# Nanobody recognition of a PadR-family regulator

A lysine at the end of a helix was the landmark of this site, offering a binder a positive charge, a long aliphatic stem and an accessible backbone. It belonged to the target, a PadR-family transcriptional regulator from Acaryochloris. All structures and binding effects described here were computed rather than measured, and may be mistaken.

Target sequence: MSELNLRLTPNQEVILAALRLHRRYGLEILAAIENSGGKQIGFNSLYPNLKKLEHKGLVQSEWGDEPPEEHSGARRKYYRITDVGIRALDLKQELLAGVSAWIPETEGA

Starting nanobody (VHH): EVQLVESGGGLVQAGGSLRLSCVASGIISDTTTMAWYRQPPGNERDWVATILFGVTNYADSVKGRFTVSRDNAKNTLYLQMNSLEPEDTATYYCWDDLRRIWGQGTLVTVSS

Predicted complex (target, then binder):
Amino acid sequence: MSELNLRLTPNQEVILAALRLHRRYGLEILAAIENSGGKQIGFNSLYPNLKKLEHKGLVQSEWGDEPPEEHSGARRKYYRITDVGIRALDLKQELLAGVSAWIPETEGA
Amino acid sequence: EVQLVESGGGLVQAGGSLRLSCVASGIISDTTTMAWYRQPPGNERDWVATILFGVTNYADSVKGRFTVSRDNAKNTLYLQMNSLEPEDTATYYCWDDLRRIWGQGTLVTVSS
Repeated sequence: MSELNLRLTPNQEVILAALRLHRRYGLEILAAIENSGGKQIGFNSLYPNLKKLEHKGLVQSEWGDEPPEEHSGARRKYYRITDVGIRALDLKQELLAGVSAWIPETEGA
Repeated sequence: EVQLVESGGGLVQAGGSLRLSCVASGIISDTTTMAWYRQPPGNERDWVATILFGVTNYADSVKGRFTVSRDNAKNTLYLQMNSLEPEDTATYYCWDDLRRIWGQGTLVTVSS
């Protein structure tokens, strides 16, 4: 499992990072990205990317058990990163670190 | 070039079961996403189930009734469909996410 062959966009990567340590609902994902200095992602980009990540097996969704508040009327849908999703994110970080540290070898000794 | 060939579709009564197979002409592995989609008559193709390593994900409409699995030694992806309903009537397609290729599809018809 040290090698995954998956295609991720930058928005998908930052969404996975937002879910690395916490299950979160949509507004919470947006808040985590924005409060950490990330590029603002709108709802029209967030939810299609969450679907794609779920279809790829990197995220799972579940409905919350909270009863609706008097004014909300609906359960919240929560998202959780999968073990493979964490590994995909870690492999990207390993790649970037490796590229950053790479030095050509010189011929000789 | 890798090709995917689905089989196992057919006519079944509501409440019945079917097992679909998708045989790949090349090596499939746990390192890439494989999935099942379905296209009901006159509608768009909808996601059904995904497998990546030990992770399986399902559309809400099939959760608890369908099971995706893979046998890498046979280059085969499976979809076990139980408690079939007329709304499950569709052409079912196998998808290889890395190669971005579809199979030809296998028709499942569920009668009342």

Numbering runs sequentially along each chain and follows no antibody scheme. In the starting model, the lysine, target K56, formed a salt bridge with binder D97 and lay against binder T33 and T50. The binder's CDR2 also covered a hydrophobic patch around target V84, while CDR1 and CDR3 met the target's N-terminal loop. Each variant was made from, and compared with, the best design so far, called the baseline.

## 1. L52F

The L52F substitution was predicted to reduce affinity sharply. In CDR2, binder L52 had rested against target L6 and V84, and with phenylalanine there the complex could not be modelled reliably. Both side chains are hydrophobic, which suggested that the larger, rigid ring fitted this patch poorly.

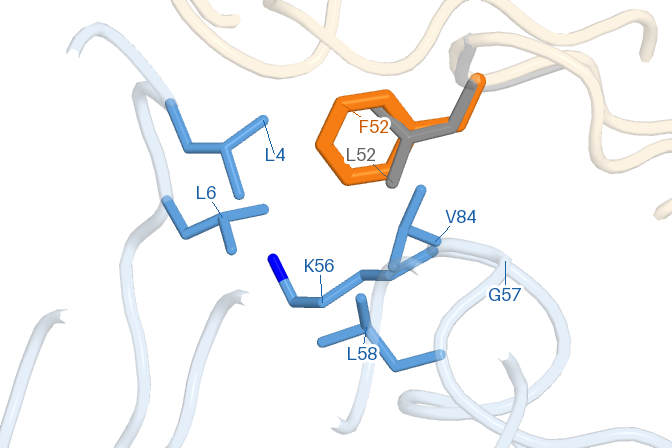
L52F is shown with the old side chain in gray, the new one in orange, and target residues including L4, L6 and V84 in blue. Each close-up shows one of several predicted models, with close polar atoms joined by dashes; the text goes by what most predictions agree on, which may be fewer bonds.

## 2. F53Q

For predicted binding, F53Q was very harmful. The ring of binder F53, also in CDR2, had covered target L4 and V84, whereas the variant found no dependable orientation. A polar amide was probably a poor partner for two aliphatic side chains.

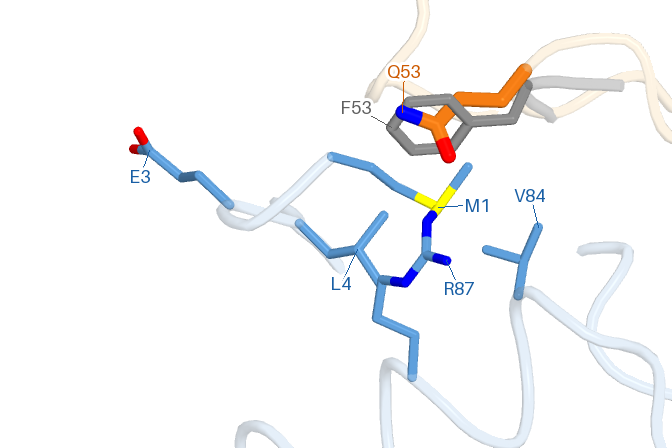
F53Q is overlaid on the baseline pose beside target L4, V84 and R87.

## 3. L52Y

Per the model, L52Y probably impaired recognition severely. No trustworthy arrangement replaced the packing of leucine against target L6 and V84. Tyrosine fared as phenylalanine had, pointing to their shared bulk more than to the hydroxyl.

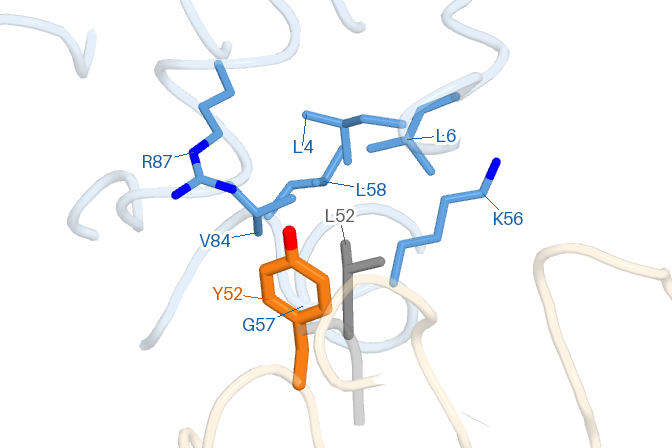
L52Y appears among target L4, L6, G57 and V84.

## 4. T33S

Versus the baseline, the T33S variant was predicted to be the weaker binder. At this CDR1 position, both threonine and serine lay against target K56 and hydrogen-bonded to its backbone. The contacts therefore did not explain the loss, although threonine's extra methyl group may have helped to orient its hydroxyl.

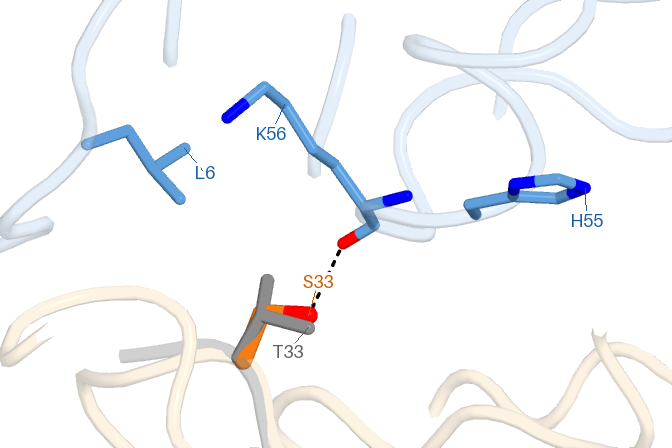
T33S is drawn with target L6, H55 and K56.

## 5. L52Y, F53G and L98V

With L52Y, F53G and L98V, computed affinity worsened greatly. Binder L52 and F53 had shared the patch around target V84, while L98 in CDR3 had touched target N5 and hydrogen-bonded through its own backbone to target R7. The variant's placement was uncertain. L52Y had been damaging alone, so the other substitutions could not be judged.

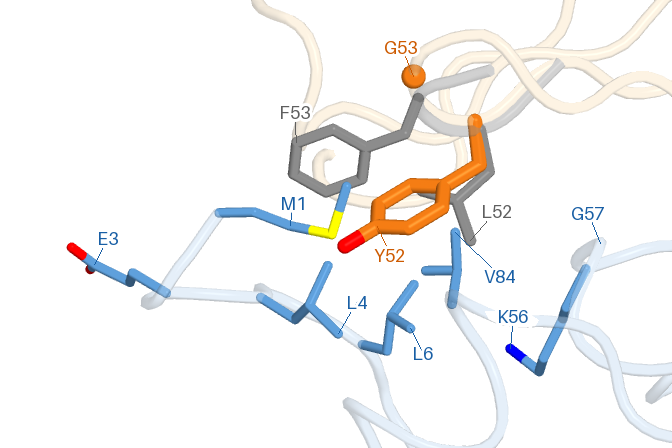
L52Y and F53G are superimposed on the baseline pose near target L4, L6 and V84.

## 6. R100P

For the R100P variant, predicted affinity declined steeply. Binder R100 in CDR3 had lain alongside target R7, and the proline variant gave no convincing complex. Proline restricts the backbone and lacks an amide hydrogen, so it may have distorted the loop that also carried binder D97 and L98.

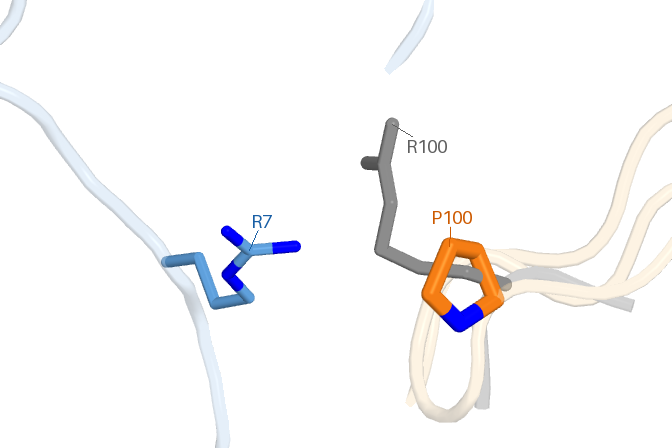
R100P is shown beside target R7.

## 7. T50Y

The T50Y substitution greatly reduced modelled affinity. Binder T50 in CDR2 had fitted against target H55 and K56 and hydrogen-bonded to the H55 backbone. With tyrosine, no clear binding mode emerged. Carbonyls at a helix end welcome a hydroxyl donor, but tyrosine probably held its hydroxyl too far out, on a ring too large for the space.

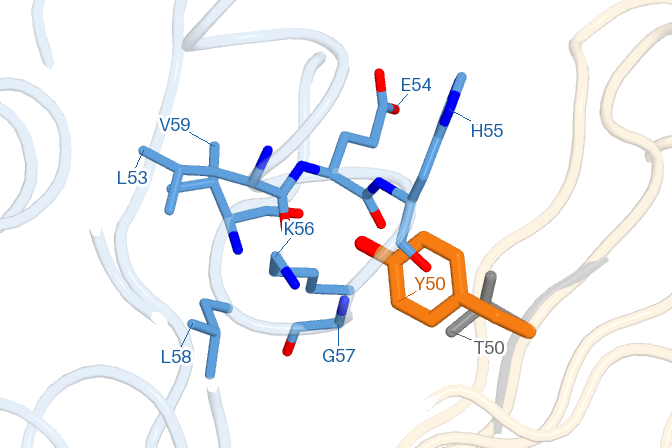
T50Y is laid onto the baseline pose near target E54, H55 and K56.

## 8. T50D, N57F and D97E

For predicted binding, the combination of T50D, N57F and D97E was very harmful. Binder N57 in CDR2 had hydrogen-bonded to target Q60 and to the backbone of E54 and V59, while binder T50 and D97 had held target H55 and K56. The new contacts could not be established. Phenylalanine cannot replace an amide's hydrogen bonds, and aspartate pairs poorly with a carbonyl, but neither effect was isolated.

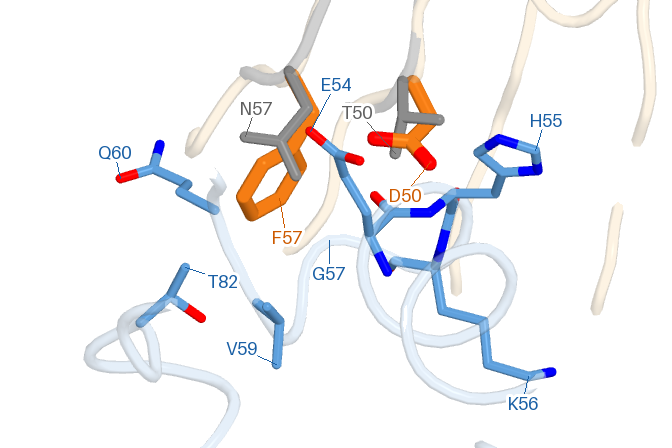
N57F and T50D are overlaid on the baseline pose with target E54, H55, V59 and Q60.

## 9. T32Y, T50E and D97S

Per the model, T32Y, T50E and D97S together probably impaired recognition severely. Binder T32 in CDR1 had only grazed target N5, but T50 had bonded to the target's H55 backbone and D97 had paired with its K56. The variant could not be placed with confidence. Serine cannot form a salt bridge, which was one plausible cause among several.

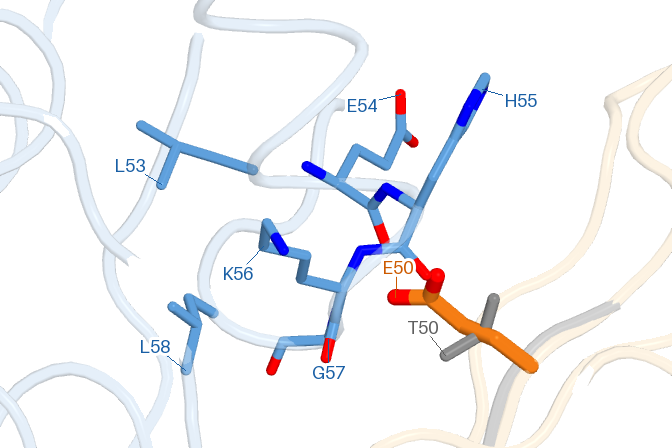
T50E is superimposed on the baseline pose beside target H55, K56 and G57.

## 10. T31F, T33E and R100I

Versus the baseline, the variant with T31F, T33E and R100I was expected to bind far more weakly. Binder T31 in CDR1 had touched target E3 and shared a main-chain hydrogen bond with target N5. Binder T33 and R100 had met target K56 and R7, respectively. No reliable interface remained, so any attraction between the new glutamate and the lysine was apparently outweighed.

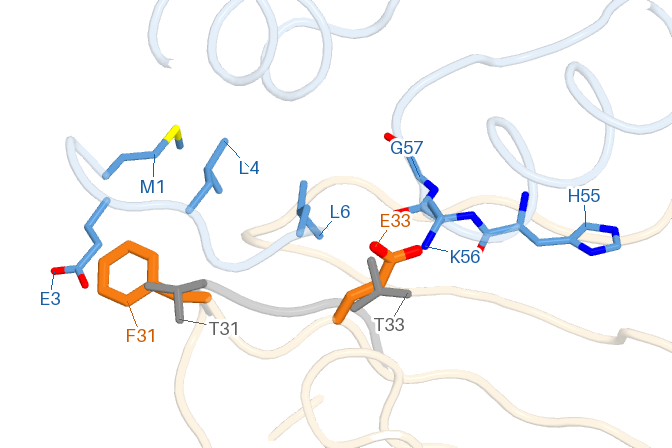
T31F and T33E are laid onto the baseline pose near target E3, L4 and K56.

## 11. F53K

With F53K, computed affinity worsened greatly. The phenylalanine's contacts with target L4 and V84 gave way to an ill-defined complex. As with glutamine, a polar tip probably suited this patch badly, and nearby target R87 may also have repelled the added charge.

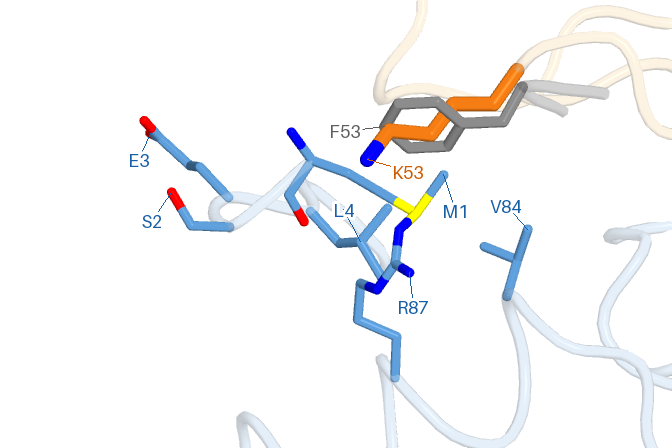
F53K is overlaid on the baseline pose with target L4, V84 and R87.

## 12. T50Q

For the T50Q variant, predicted affinity fell steeply. Threonine had bonded to the backbone of target H55, and although glutamine can also donate hydrogen bonds, it yielded no credible complex. Together with T50Y, this suggested that the position needed a short side chain.

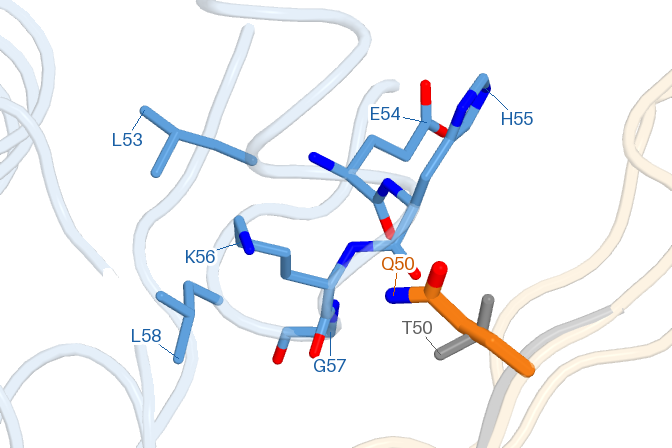
T50Q is superimposed on the baseline pose near target E54, H55 and K56.

## 13. L52S, D97F and R100Q

The L52S, D97F and R100Q substitutions sharply reduced modelled affinity. Binder L52 had met target L6 and V84, D97 had paired with target K56, and R100 had flanked target R7. The variant's binding mode was unresolved. It gave up hydrophobic surface and a complementary charge at once, and their costs could not be separated.

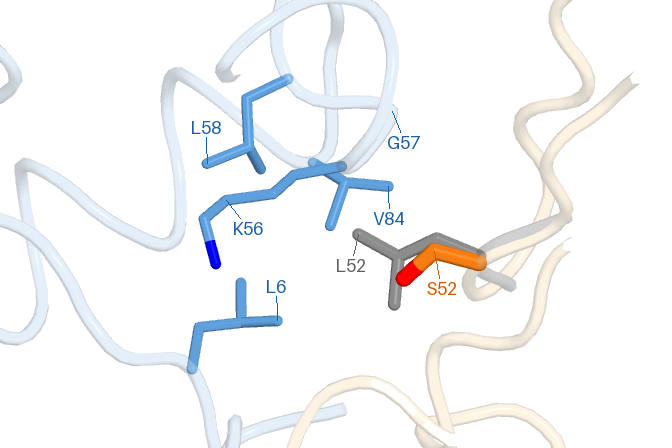
L52S is laid onto the baseline pose beside target L6, G57 and V84.

## 14. T31Y, L98Y and R100Y

For predicted binding, T31Y, L98Y and R100Y together were very harmful. The original residues had lined the target's N-terminal loop at E3, N5 and R7, and their replacements had no dependable contacts. Three phenol rings may have crowded this edge of the interface. The starting design remained the baseline.

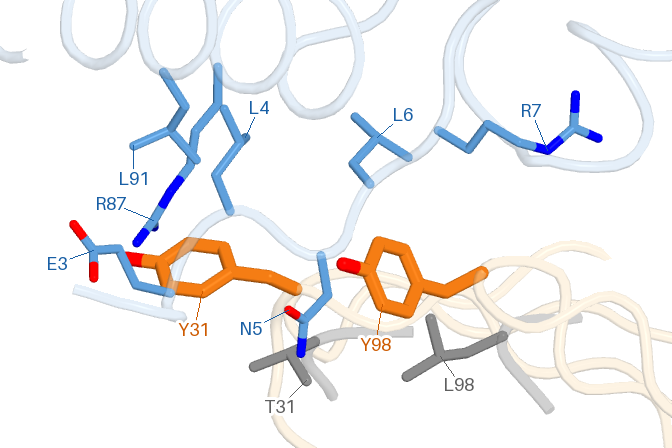
T31Y and L98Y appear with target E3, N5, L6 and R7.

## 15. T31G

Per the model, T31G probably enhanced recognition. Glycine gave up threonine's packing against target E3 but kept the main-chain hydrogen bond to target N5, which needs no side chain. Elsewhere, binder L52 gained contact with target L4, and binder F53 with target S2. A smaller, more flexible residue may have let the target's N-terminal loop settle closer to CDR2. T31G was carried forward into the baseline.

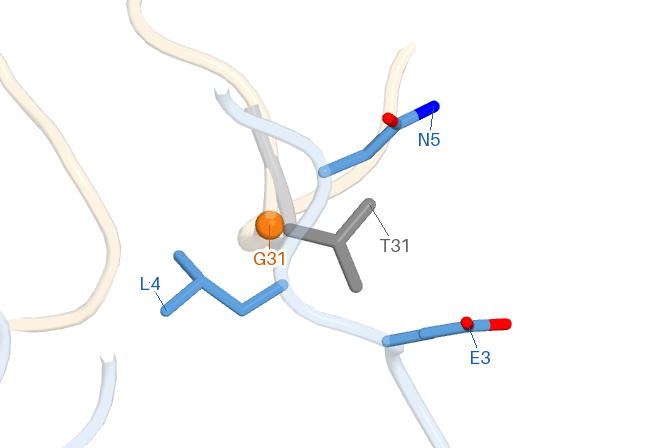
T31G is drawn with target E3, L4 and N5.

## 16. D30H, L52G and N57L

Versus the new baseline, the variant with D30H, L52G and N57L was predicted to be a far weaker binder. Binder D30 in CDR1 had merely brushed target S2, whereas L52 had nestled among target L4, L6, G57 and V84, and N57 had bonded to target E54, V59 and Q60. No reliable complex emerged. Losing the leucine's packing or the amide's hydrogen bonds could each have contributed.

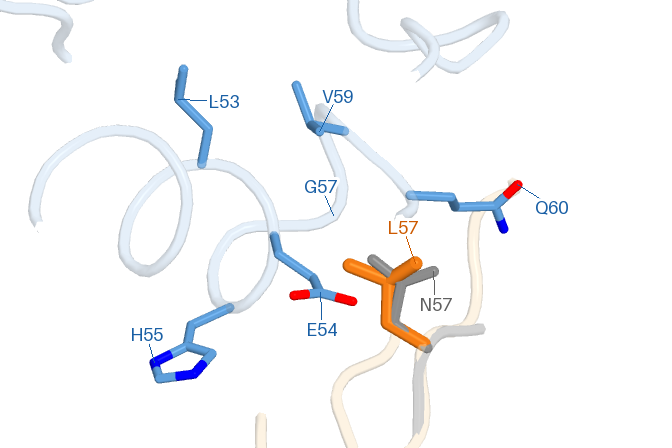
N57L is overlaid on the baseline pose near target E54, V59 and Q60.

## 17. G54N, L98F and R99H

With G54N, L98F and R99H, computed affinity improved. In the baseline, binder L98 had rested only on target N5. F98 spread across target N5, L6 and R7, and its backbone restored the hydrogen bond to R7 seen in the starting design. Binder T32 also gained a hydrogen bond to target N5.

Binder positions 54 in CDR2 and 99 in CDR3 made no persistent target contact before or after. A broad ring lying along the loop was thus a plausible explanation, but L98F was never tested alone, and the other substitutions could have shaped the binder's loops. All three entered the baseline.

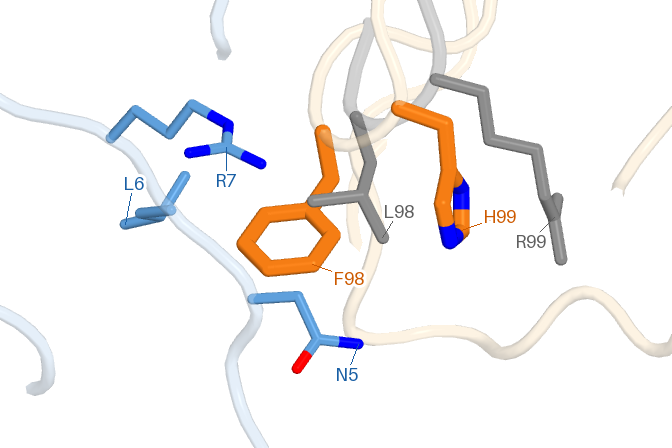
L98F and R99H are shown with target N5, L6 and R7.

## 18. F53L

For the F53L variant, predicted affinity held roughly steady. Leucine kept the contact with target V84 but lost those with S2 and L4, and binder L52 lost its packing against target L4 and G57. Set beside the glutamine and lysine results, this suggested that nonpolar cover for target V84 mattered more than aromaticity. The baseline retained F53.

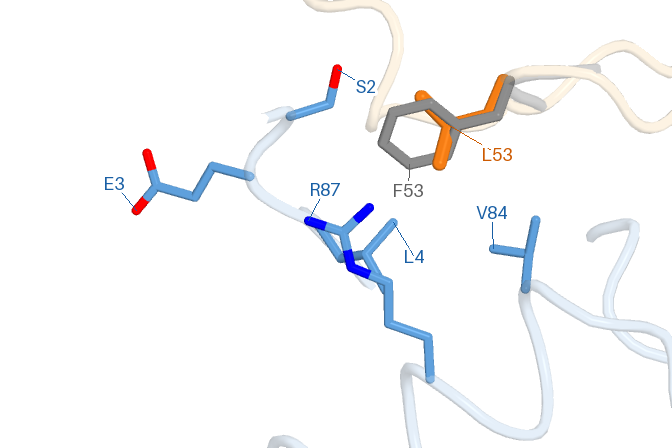
F53L appears beside target S2, L4 and V84.

## 19. G31N, F53R and F98Y

The G31N, F53R and F98Y substitutions were predicted to reduce affinity greatly. Binder G31 had bonded to the target's N5 backbone, F53 had covered target S2, L4 and V84, and F98 had spanned target N5 to R7. The variant could not be positioned reliably and was not retained. Arginine at position 53 recalled the unfavorable lysine, though the other substitutions may have shared the blame.

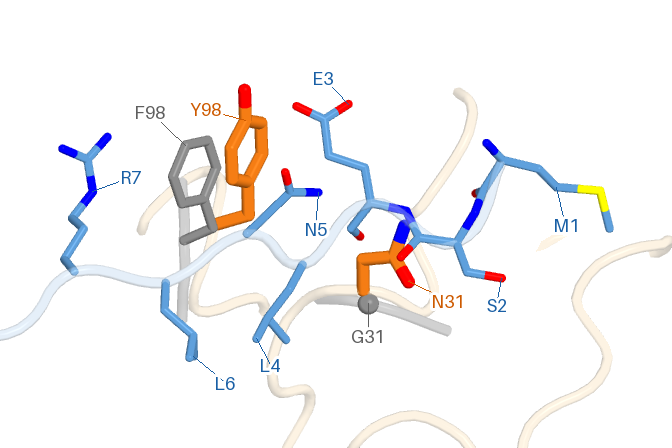
F98Y and G31N are laid onto the baseline pose along target E3, N5, L6 and R7.

## The resulting design

The best design was variant 17, which carried T31G, G54N, L98F and R99H. It was predicted to bind far better than the starting nanobody, and its interface was modelled with confidence.

Final sequence: EVQLVESGGGLVQAGGSLRLSCVASGIISDGTTMAWYRQPPGNERDWVATILFNVTNYADSVKGRFTVSRDNAKNTLYLQMNSLEPEDTATYYCWDDFHRIWGQGTLVTVSS

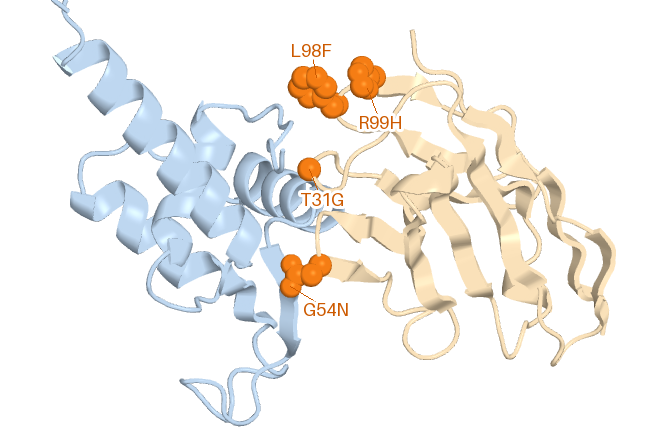
The whole final complex is shown with the target in pale blue, the binder in pale orange, and side chains that differ from the start as orange spheres.

## What the target wants from a binder

Around the target's helix end, the predictions favored compact polar side chains that could bond to exposed backbone. Binder T33 served target K56, T50 served target H55, and N57 reached target E54 and V59 as well as Q60. Binder D97 supplied the countercharge for target K56, while framework W47 lay against target E54 and H55. The case for binder W47, N57 and D97 rested mainly on contacts, since none was changed alone.

Around target V84, the predictions favored nonpolar residues of suitable size: leucine at binder position 52 and phenylalanine or leucine at 53, with binder V55 alongside on target G57 and T82. Along the target's N-terminal loop, they favored glycine at binder position 31 and, in company with N54 and H99, phenylalanine at 98. Both made backbone hydrogen bonds, supplemented by the bond from binder T32 to target N5.

The clearest binder changes to avoid were aromatic rings at 52, polar or positively charged side chains at 53, long or bulky ones at 50, and proline at 100. Serine at 33 carried a smaller predicted cost, even though it preserved the contacts of threonine.